Interviewer: What is the target?

Designer: An Alteromonas protein of the MbcA/ParS/Xre antitoxin family, possibly just one domain of it. The site spans helices and loops, mixing hydrophobic and acidic side chains.

Interviewer: The target sequence is: MRENHNIITSDGLAIELREFFENDEQLMNEWINTPLPILEGQKPAELFGNVEGREKLMHVLGLMKNGDTA

The starting binder, a nanobody, is: QVQLQESGGGLVQAGGSLRLSCAASRSFLSILTVNWYRQPPGMQRELVATINLRGRTNYADSVKGRFTISRDRARNTVYLQMNSLKPEDTGVYYCNAEEMPNPGAEIEDYWGQGTQVTVSS

Predicted complex (target, then binder):
């Protein structure tokens, strides 16, 4: 059985987002308030309040890192 | 899904300038990468310029120093500023948006209808 149930905290998620956006807080804030199709039209900001939402955001961030080729 | 509409093409003398616009039906912050491609007459479509979600840009060697891709997040529009135009820049220019590159090699992307750029000598 794979042990893959680490708790994603709000602070941990915030660190990852700042790293991805290279500390551009204005761009990051705009992004977290943008409805995303992969989130079925929800904004990232709406998912910070619980573990399941934060896990989904970490997954999305992983996909963005893998797809960012420019 | 995303709808893209290009504009700003036309006929211009060599050495001149044009600015192409690509308006999107959804925020570009929901899109990972926006590209400009061009298709010269009788040739394959080729990548010209790229801007990603973080605002990083890249250019084909043939246009570096002459073309600039930029975005206006408030107007939900990406631009291609084309300076020092040459006859070999003639072609149909397409806006392309890449939404989600899956690790399984599936990329969902969208294309505009294209805008004609003709550079005369």

How should we read the results?

Designer: All structures and outcomes here are computed, with no experimental test behind them. Numbering is sequential along each chain. Every swap is in the nanobody, and each mutant is compared with the parent sequence, the best design so far.

Interviewer: What happens with Arg54Glu and Glu99Asn?

Designer: The mutant is predicted to bind far more weakly, with no reliable pose. In the parent, CDR2's Arg54 forms salt bridges with target Glu22 and Asp68, lies against Phe20 and Phe21, and hydrogen-bonds to the Phe20 backbone. Glutamate there would probably repel both acids. CDR3's Glu99 only grazes target Pro37.

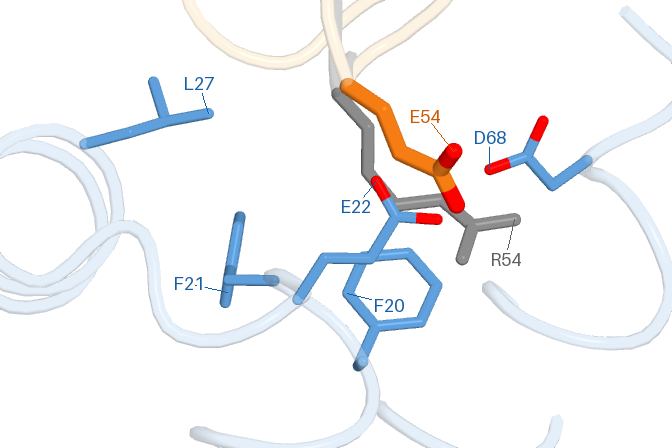
Arg54Glu overlaid on the parent pose near target Phe20, Glu22 and Asp68, with the old side chain gray, the new orange and target residues blue. The close-ups each come from a single predicted structure, whose polar contacts are dashed; only those that persist from model to model count as bonds in the text.

Interviewer: And Ser27Thr, Leu53Ser and Arg54Ile?

Designer: They are predicted to diminish binding sharply, leaving the pose uncertain. CDR2's Leu53 normally rests on target Phe21 and Trp31, which small, polar serine would cover poorly, and isoleucine cannot replace Arg54's charge. CDR1's Ser27 merely brushes target Thr34.

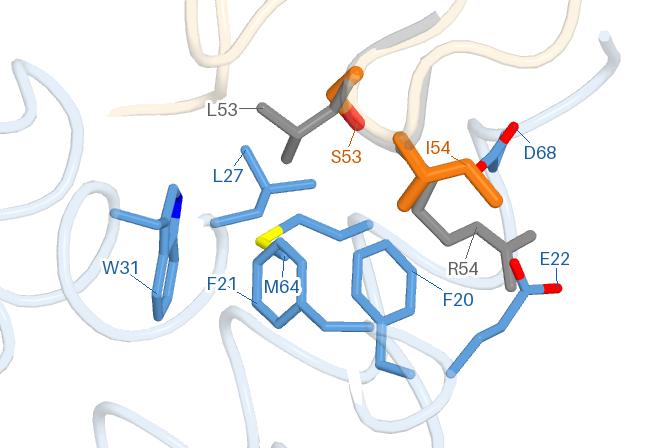
Arg54Ile and Leu53Ser overlaid on the parent pose near target Phe21, Trp31 and Asp68.

Interviewer: What about Arg26Gln, Leu29Pro and Arg56Lys?

Designer: The modelled interface deteriorates, and no dependable pose emerges. In the parent's CDR1, Arg26 touches target Pro37, while Leu29 meets Glu30, Trp31 and Thr34. Proline might distort that loop. Lysine keeps the charge with which CDR2's Arg56 pairs with target Glu22.

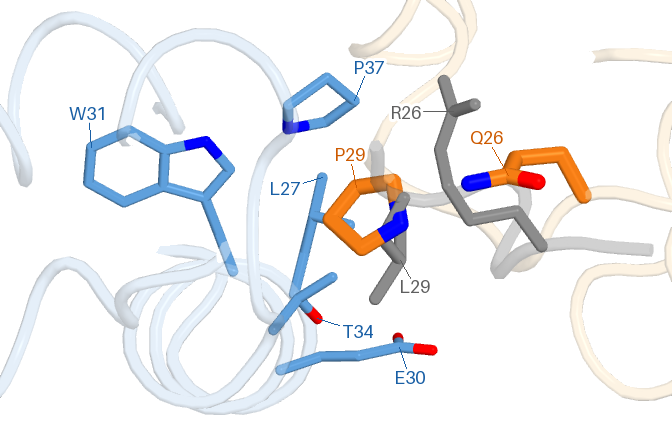
Leu29Pro and Arg26Gln near target Glu30, Trp31 and Pro37.

Interviewer: Suppose Arg56Lys comes with Arg54Tyr?

Designer: Predicted binding is much weaker, and the placement is unresolved. Tyrosine might suit the target's phenylalanines, but it cannot form Arg54's salt bridges, which may matter more.

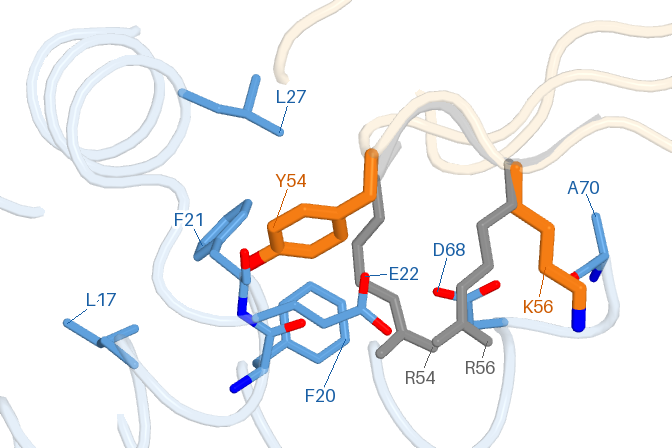
Arg54Tyr and Arg56Lys overlaid on the parent pose near target Phe20, Glu22 and Asp68.

Interviewer: How do Arg26Lys, Leu29Tyr and Leu32Ile fare?

Designer: The modelled interface deteriorates badly, without a trustworthy pose. Leu32 ordinarily sits against target Met64, and Leu29 against Trp31. A bulkier ring or a differently branched side chain could spoil these CDR1 fits, though the swaps cannot be separated.

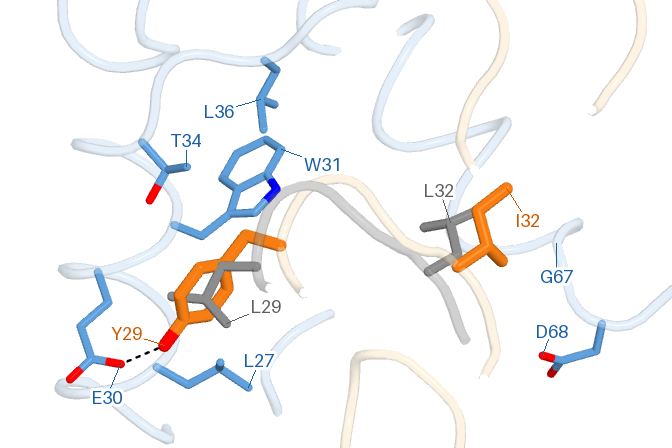
Leu29Tyr and Leu32Ile near target Glu30, Trp31 and Gly67.

Interviewer: And Arg56His with Ala105Gly?

Designer: This pair is predicted to boost binding, and it enters the parent sequence. His56 hydrogen-bonds to target Glu22 in place of the salt bridge, so a full charge seems unnecessary there. Position 105 has no stable contact either way, but elsewhere in CDR3, Pro101 replaces Pro103 against target Leu63. Either swap could be responsible.

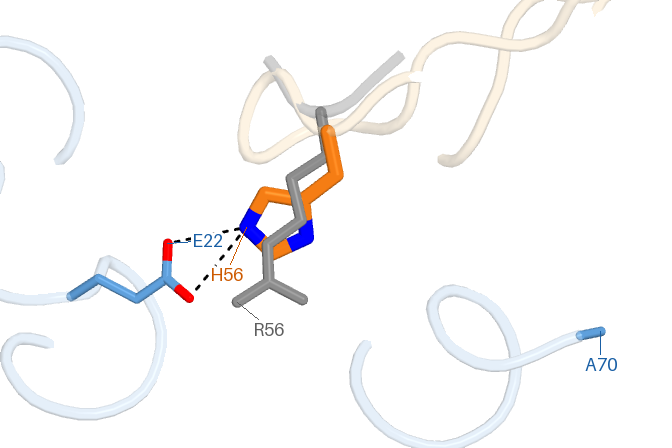
Arg56His near target Glu22 and Ala70.

Interviewer: What do Arg54Thr, His56Lys and Pro101Ile do?

Designer: The mutant is predicted to bind far more weakly. Thr54 still touches target Phe20 and Phe21, but loses the Asp68 salt bridge and the backbone hydrogen bond. Lys56 forms a salt bridge with target Glu22, while Ile101 leaves Leu63. Hydrophobic contact alone appears insufficient at 54, although the other swaps may contribute.

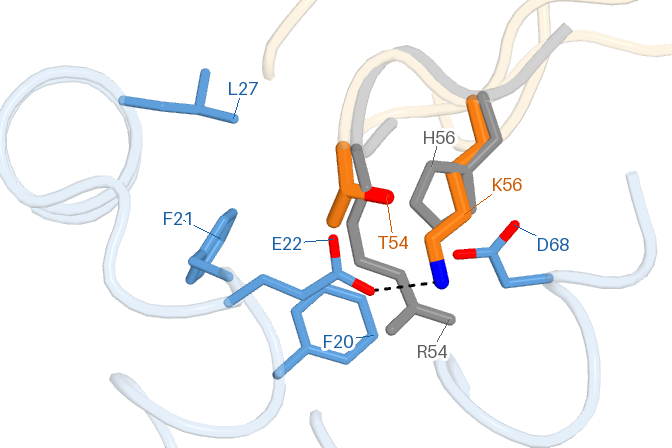
Arg54Thr and His56Lys near target Phe20, Glu22 and Asp68.

Interviewer: What about Ser27Tyr, Leu29Lys and Pro101Ser?

Designer: The modelled interface deteriorates greatly. Lys29 keeps target Glu30 and Thr34 but loses the parent's packing and backbone hydrogen bond with Trp31. Leu53 also leaves that tryptophan, Ser101 gives up target Leu63, and Tyr27 only skims the surface. Uncovering Trp31 is a plausible cost.

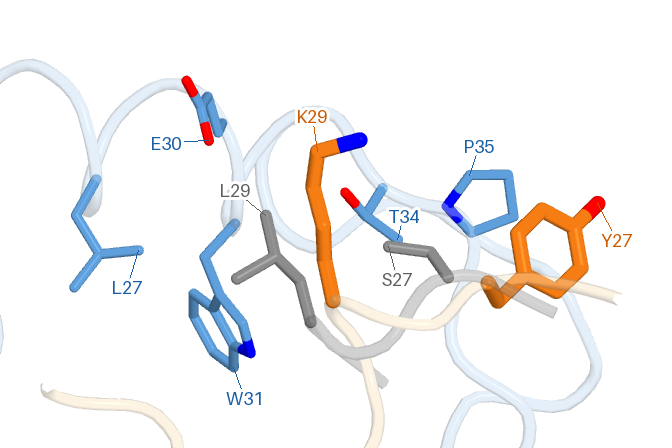
Leu29Lys and Ser27Tyr near target Glu30, Trp31 and Thr34.

Interviewer: And Ser30Asp, Leu32Phe and Pro103Leu?

Designer: Together they are predicted to diminish binding severely. Asp30 gains firmer contact with target Pro37, Leu103 reaches Ile38, and Phe32 retains Met64 and Gly67. However, Arg26, Asn52 and Leu53 lose their packing against target Pro37, Asp68 and Trp31, respectively. Local gains may come at the expense of the wider fit.

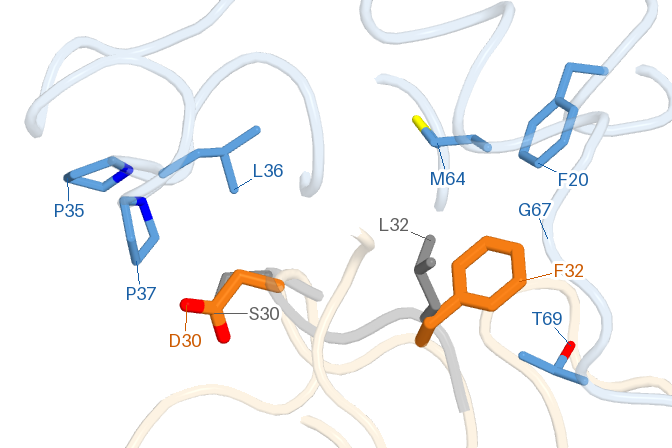
Leu32Phe and Ser30Asp near target Pro37, Met64 and Gly67.

Interviewer: How about Leu29Lys with Pro103Val?

Designer: Binding is predicted to be much weaker, with no convincing pose. Pro103 has no lasting target contact in this parent, so suspicion falls on replacing the leucine beside target Trp31 with a charged residue, though valine could also alter CDR3.

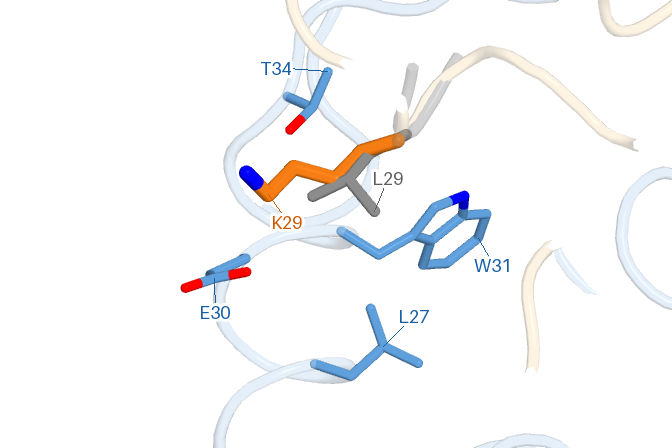
Leu29Lys near target Glu30, Trp31 and Thr34.

Interviewer: What follows from Ser30Asn, Leu53Tyr and Pro101Gly?

Designer: The modelled interface deteriorates sharply, and the pose becomes uncertain. The parent's Leu53 nestles among target Phe20, Phe21 and Trp31, where tyrosine may be too large. Glycine also removes the proline touching target Leu63, whereas Ser30 has only glancing contacts to lose.

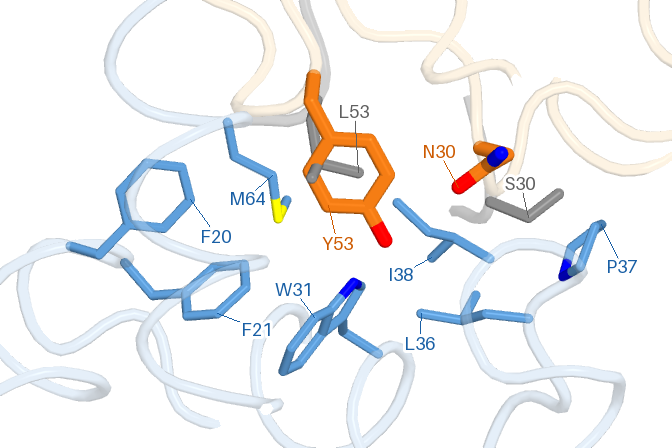
Leu53Tyr and Ser30Asn near target Phe21, Trp31 and Pro37.

Interviewer: And Arg26Ile, Arg54Trp and His56Arg?

Designer: This mutant is predicted to bind far more weakly and has no reliable placement. Arginine at 56 was accommodated in the starting design, so a likelier cause is tryptophan at 54, bulky and unable to offer target Asp68 a charge. Changing Arg26, against target Pro37, may add to it.

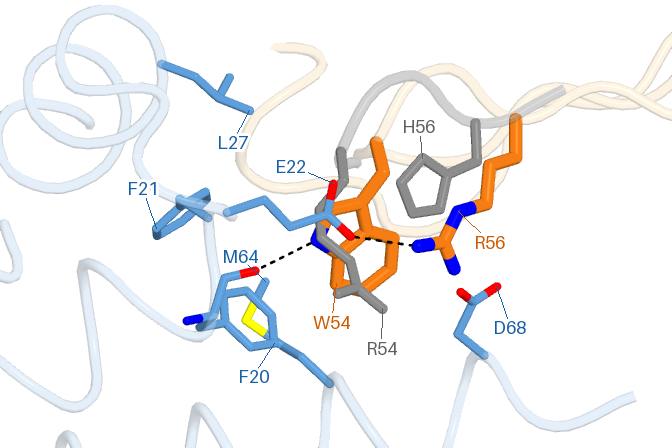
Arg54Trp and His56Arg near target Phe20, Glu22 and Asp68.

Interviewer: What about Met100Leu, Pro101Gly and Pro103Leu?

Designer: The modelled interface improves, and all three join the parent sequence. Met100 had come to lie against target Trp31, Leu36 and Met64; Leu100 meets Ile38, Leu63 and Met64. Leu103 adds contacts with target Ile38 and His59, including a backbone hydrogen bond to His59. Gly101 has no stable contact, and Leu29 loses its hydrogen bond to target Trp31. Removing two prolines may let CDR3 settle its leucines onto this hydrophobic patch. Both proline swaps also appeared in weaker mutants, so accompanying changes matter.

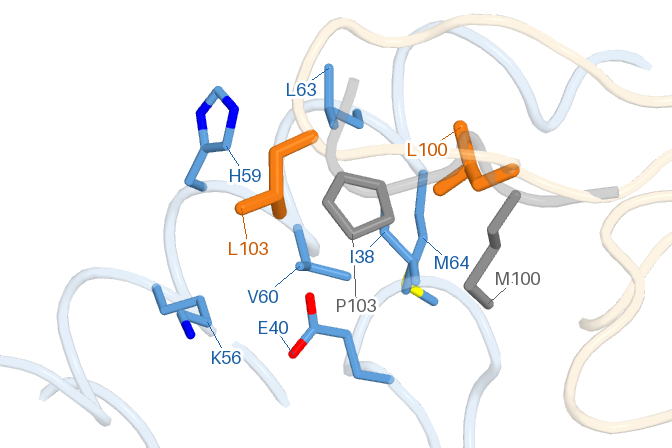
Met100Leu and Pro103Leu near target Ile38, His59, Leu63 and Met64.

Interviewer: How do Ser30Lys, Glu99Asp and Gly105Asp compare?

Designer: They are predicted to diminish binding. Lys30 gains target Thr34 and Leu36, and Asp105 hydrogen-bonds to His59. But the shorter Asp99 misses target Pro37, which Glu99 now contacts in the parent. Leu32 also loses target Gly67, and Thr50 and Asn52 lose Ala70. Those losses may outweigh the gains.

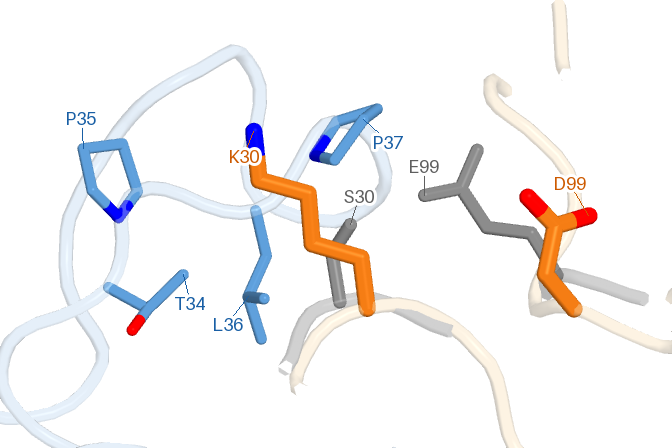
Ser30Lys and Glu99Asp near target Thr34, Leu36 and Pro37.

Interviewer: And Leu29Arg, Asn52Gly and Leu100Trp?

Designer: Predicted binding is far weaker. Arg29 gains a salt bridge with target Glu30, but both it and Leu53 lose Trp31. Gly52 forfeits asparagine's hydrogen bond to target Asp68 and contact with Ala70. Trp100 hydrogen-bonds to the target's Leu63 backbone but loses Met64. The new polar bonds apparently cannot compensate.

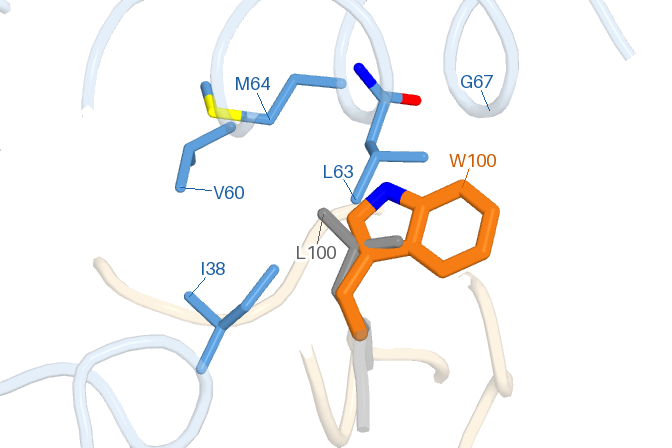
Leu100Trp near target Ile38, Leu63 and Met64.

Interviewer: What happens with Leu53Thr, Arg54Thr and Leu103Phe?

Designer: The modelled interface deteriorates severely, with no dependable pose. The threonines shorten the side chain covering target Phe21 and Trp31 and remove the charge facing Asp68. Those likely costs obscure whether phenylalanine could replace Leu103 against target Ile38 and His59.

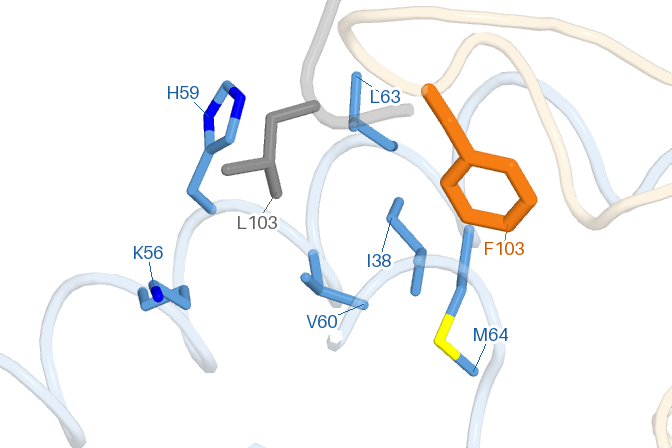
Leu103Phe overlaid on the parent pose near target Ile38 and His59.

Interviewer: What about Phe28Ile, Ile31Phe and Asn102Asp?

Designer: The mutant is predicted to bind more tightly and becomes the parent sequence. The contacts do not explain why. Positions 28 and 31 have no stable target contact before or after, and 102 stays peripheral, near target Ile38. Leu29 trades target Thr34 for Leu27, Arg54 loses its backbone hydrogen bond, and Leu100 loses target Met64. An indirect effect on loop shape is possible.

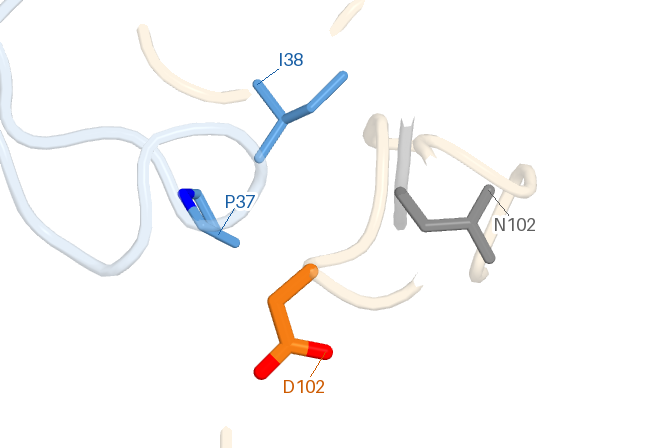
Asn102Asp near target Pro37 and Ile38.

Interviewer: And Leu29Arg, Arg54Tyr and Gly105Met?

Designer: They are predicted to diminish binding greatly, leaving the pose unresolved. The mutant puts a charge beside target Trp31 and removes the one facing Asp68, both plausible penalties. Gly105 only skirts target Ile38 and Leu63, and methionine's effect there is unclear.

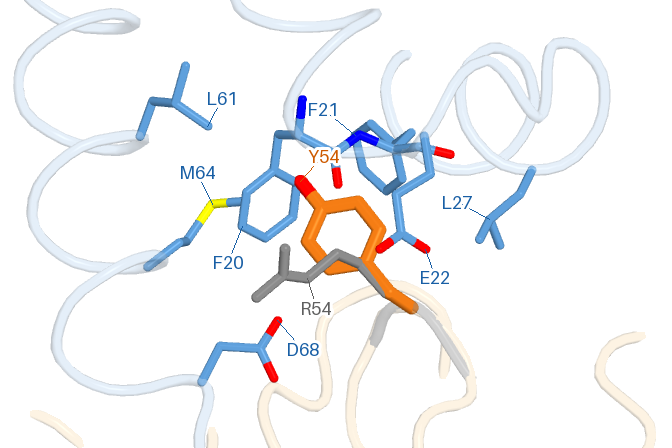
Arg54Tyr overlaid on the parent pose near target Phe20 and Asp68.

Interviewer: Which design comes out best overall?

Designer: The one carrying Phe28Ile, Ile31Phe, Arg56His, Met100Leu, Pro101Gly, Asn102Asp, Pro103Leu and Ala105Gly. It is predicted to bind far more tightly than the starting design, with a confidently modelled interface.

Its sequence is: QVQLQESGGGLVQAGGSLRLSCAASRSILSFLTVNWYRQPPGMQRELVATINLRGHTNYADSVKGRFTISRDRARNTVYLQMNSLKPEDTGVYYCNAEELGDLGGEIEDYWGQGTQVTVSS

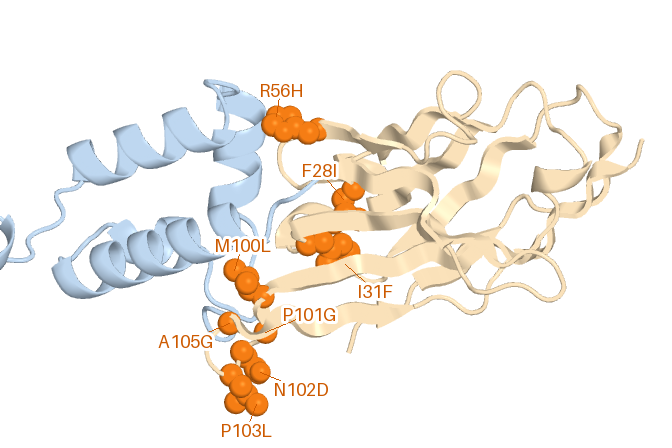
The whole final complex, with the target pale blue, the binder pale orange and side chains that differ from the start as orange spheres.

Interviewer: So what does this target want from a binder?

Designer: The predictions favor leucines on its hydrophobic surfaces: binder positions 29 and 53 around target Trp31, 32 against Met64, and 100 against Ile38 and Leu63. Beside these, they favor polar partners for the target's acids: Arg54 and Asn52 for Asp68, His56 for Glu22, and framework Arg73 for Glu30, although Arg73 is never varied. CDR3 tolerates more change and does well with leucines replacing Met100 and Pro103, alongside glycine at 101.

They disfavor removing the positive charge at 54, putting charged, aromatic or proline residues at 29, and making 53 smaller or bulkier and more polar. Because swaps always come in groups, these preferences are inferences. Across these mutants, an extra salt bridge or hydrogen bond does not make up for a fit that uncovers target Trp31 or abandons Asp68.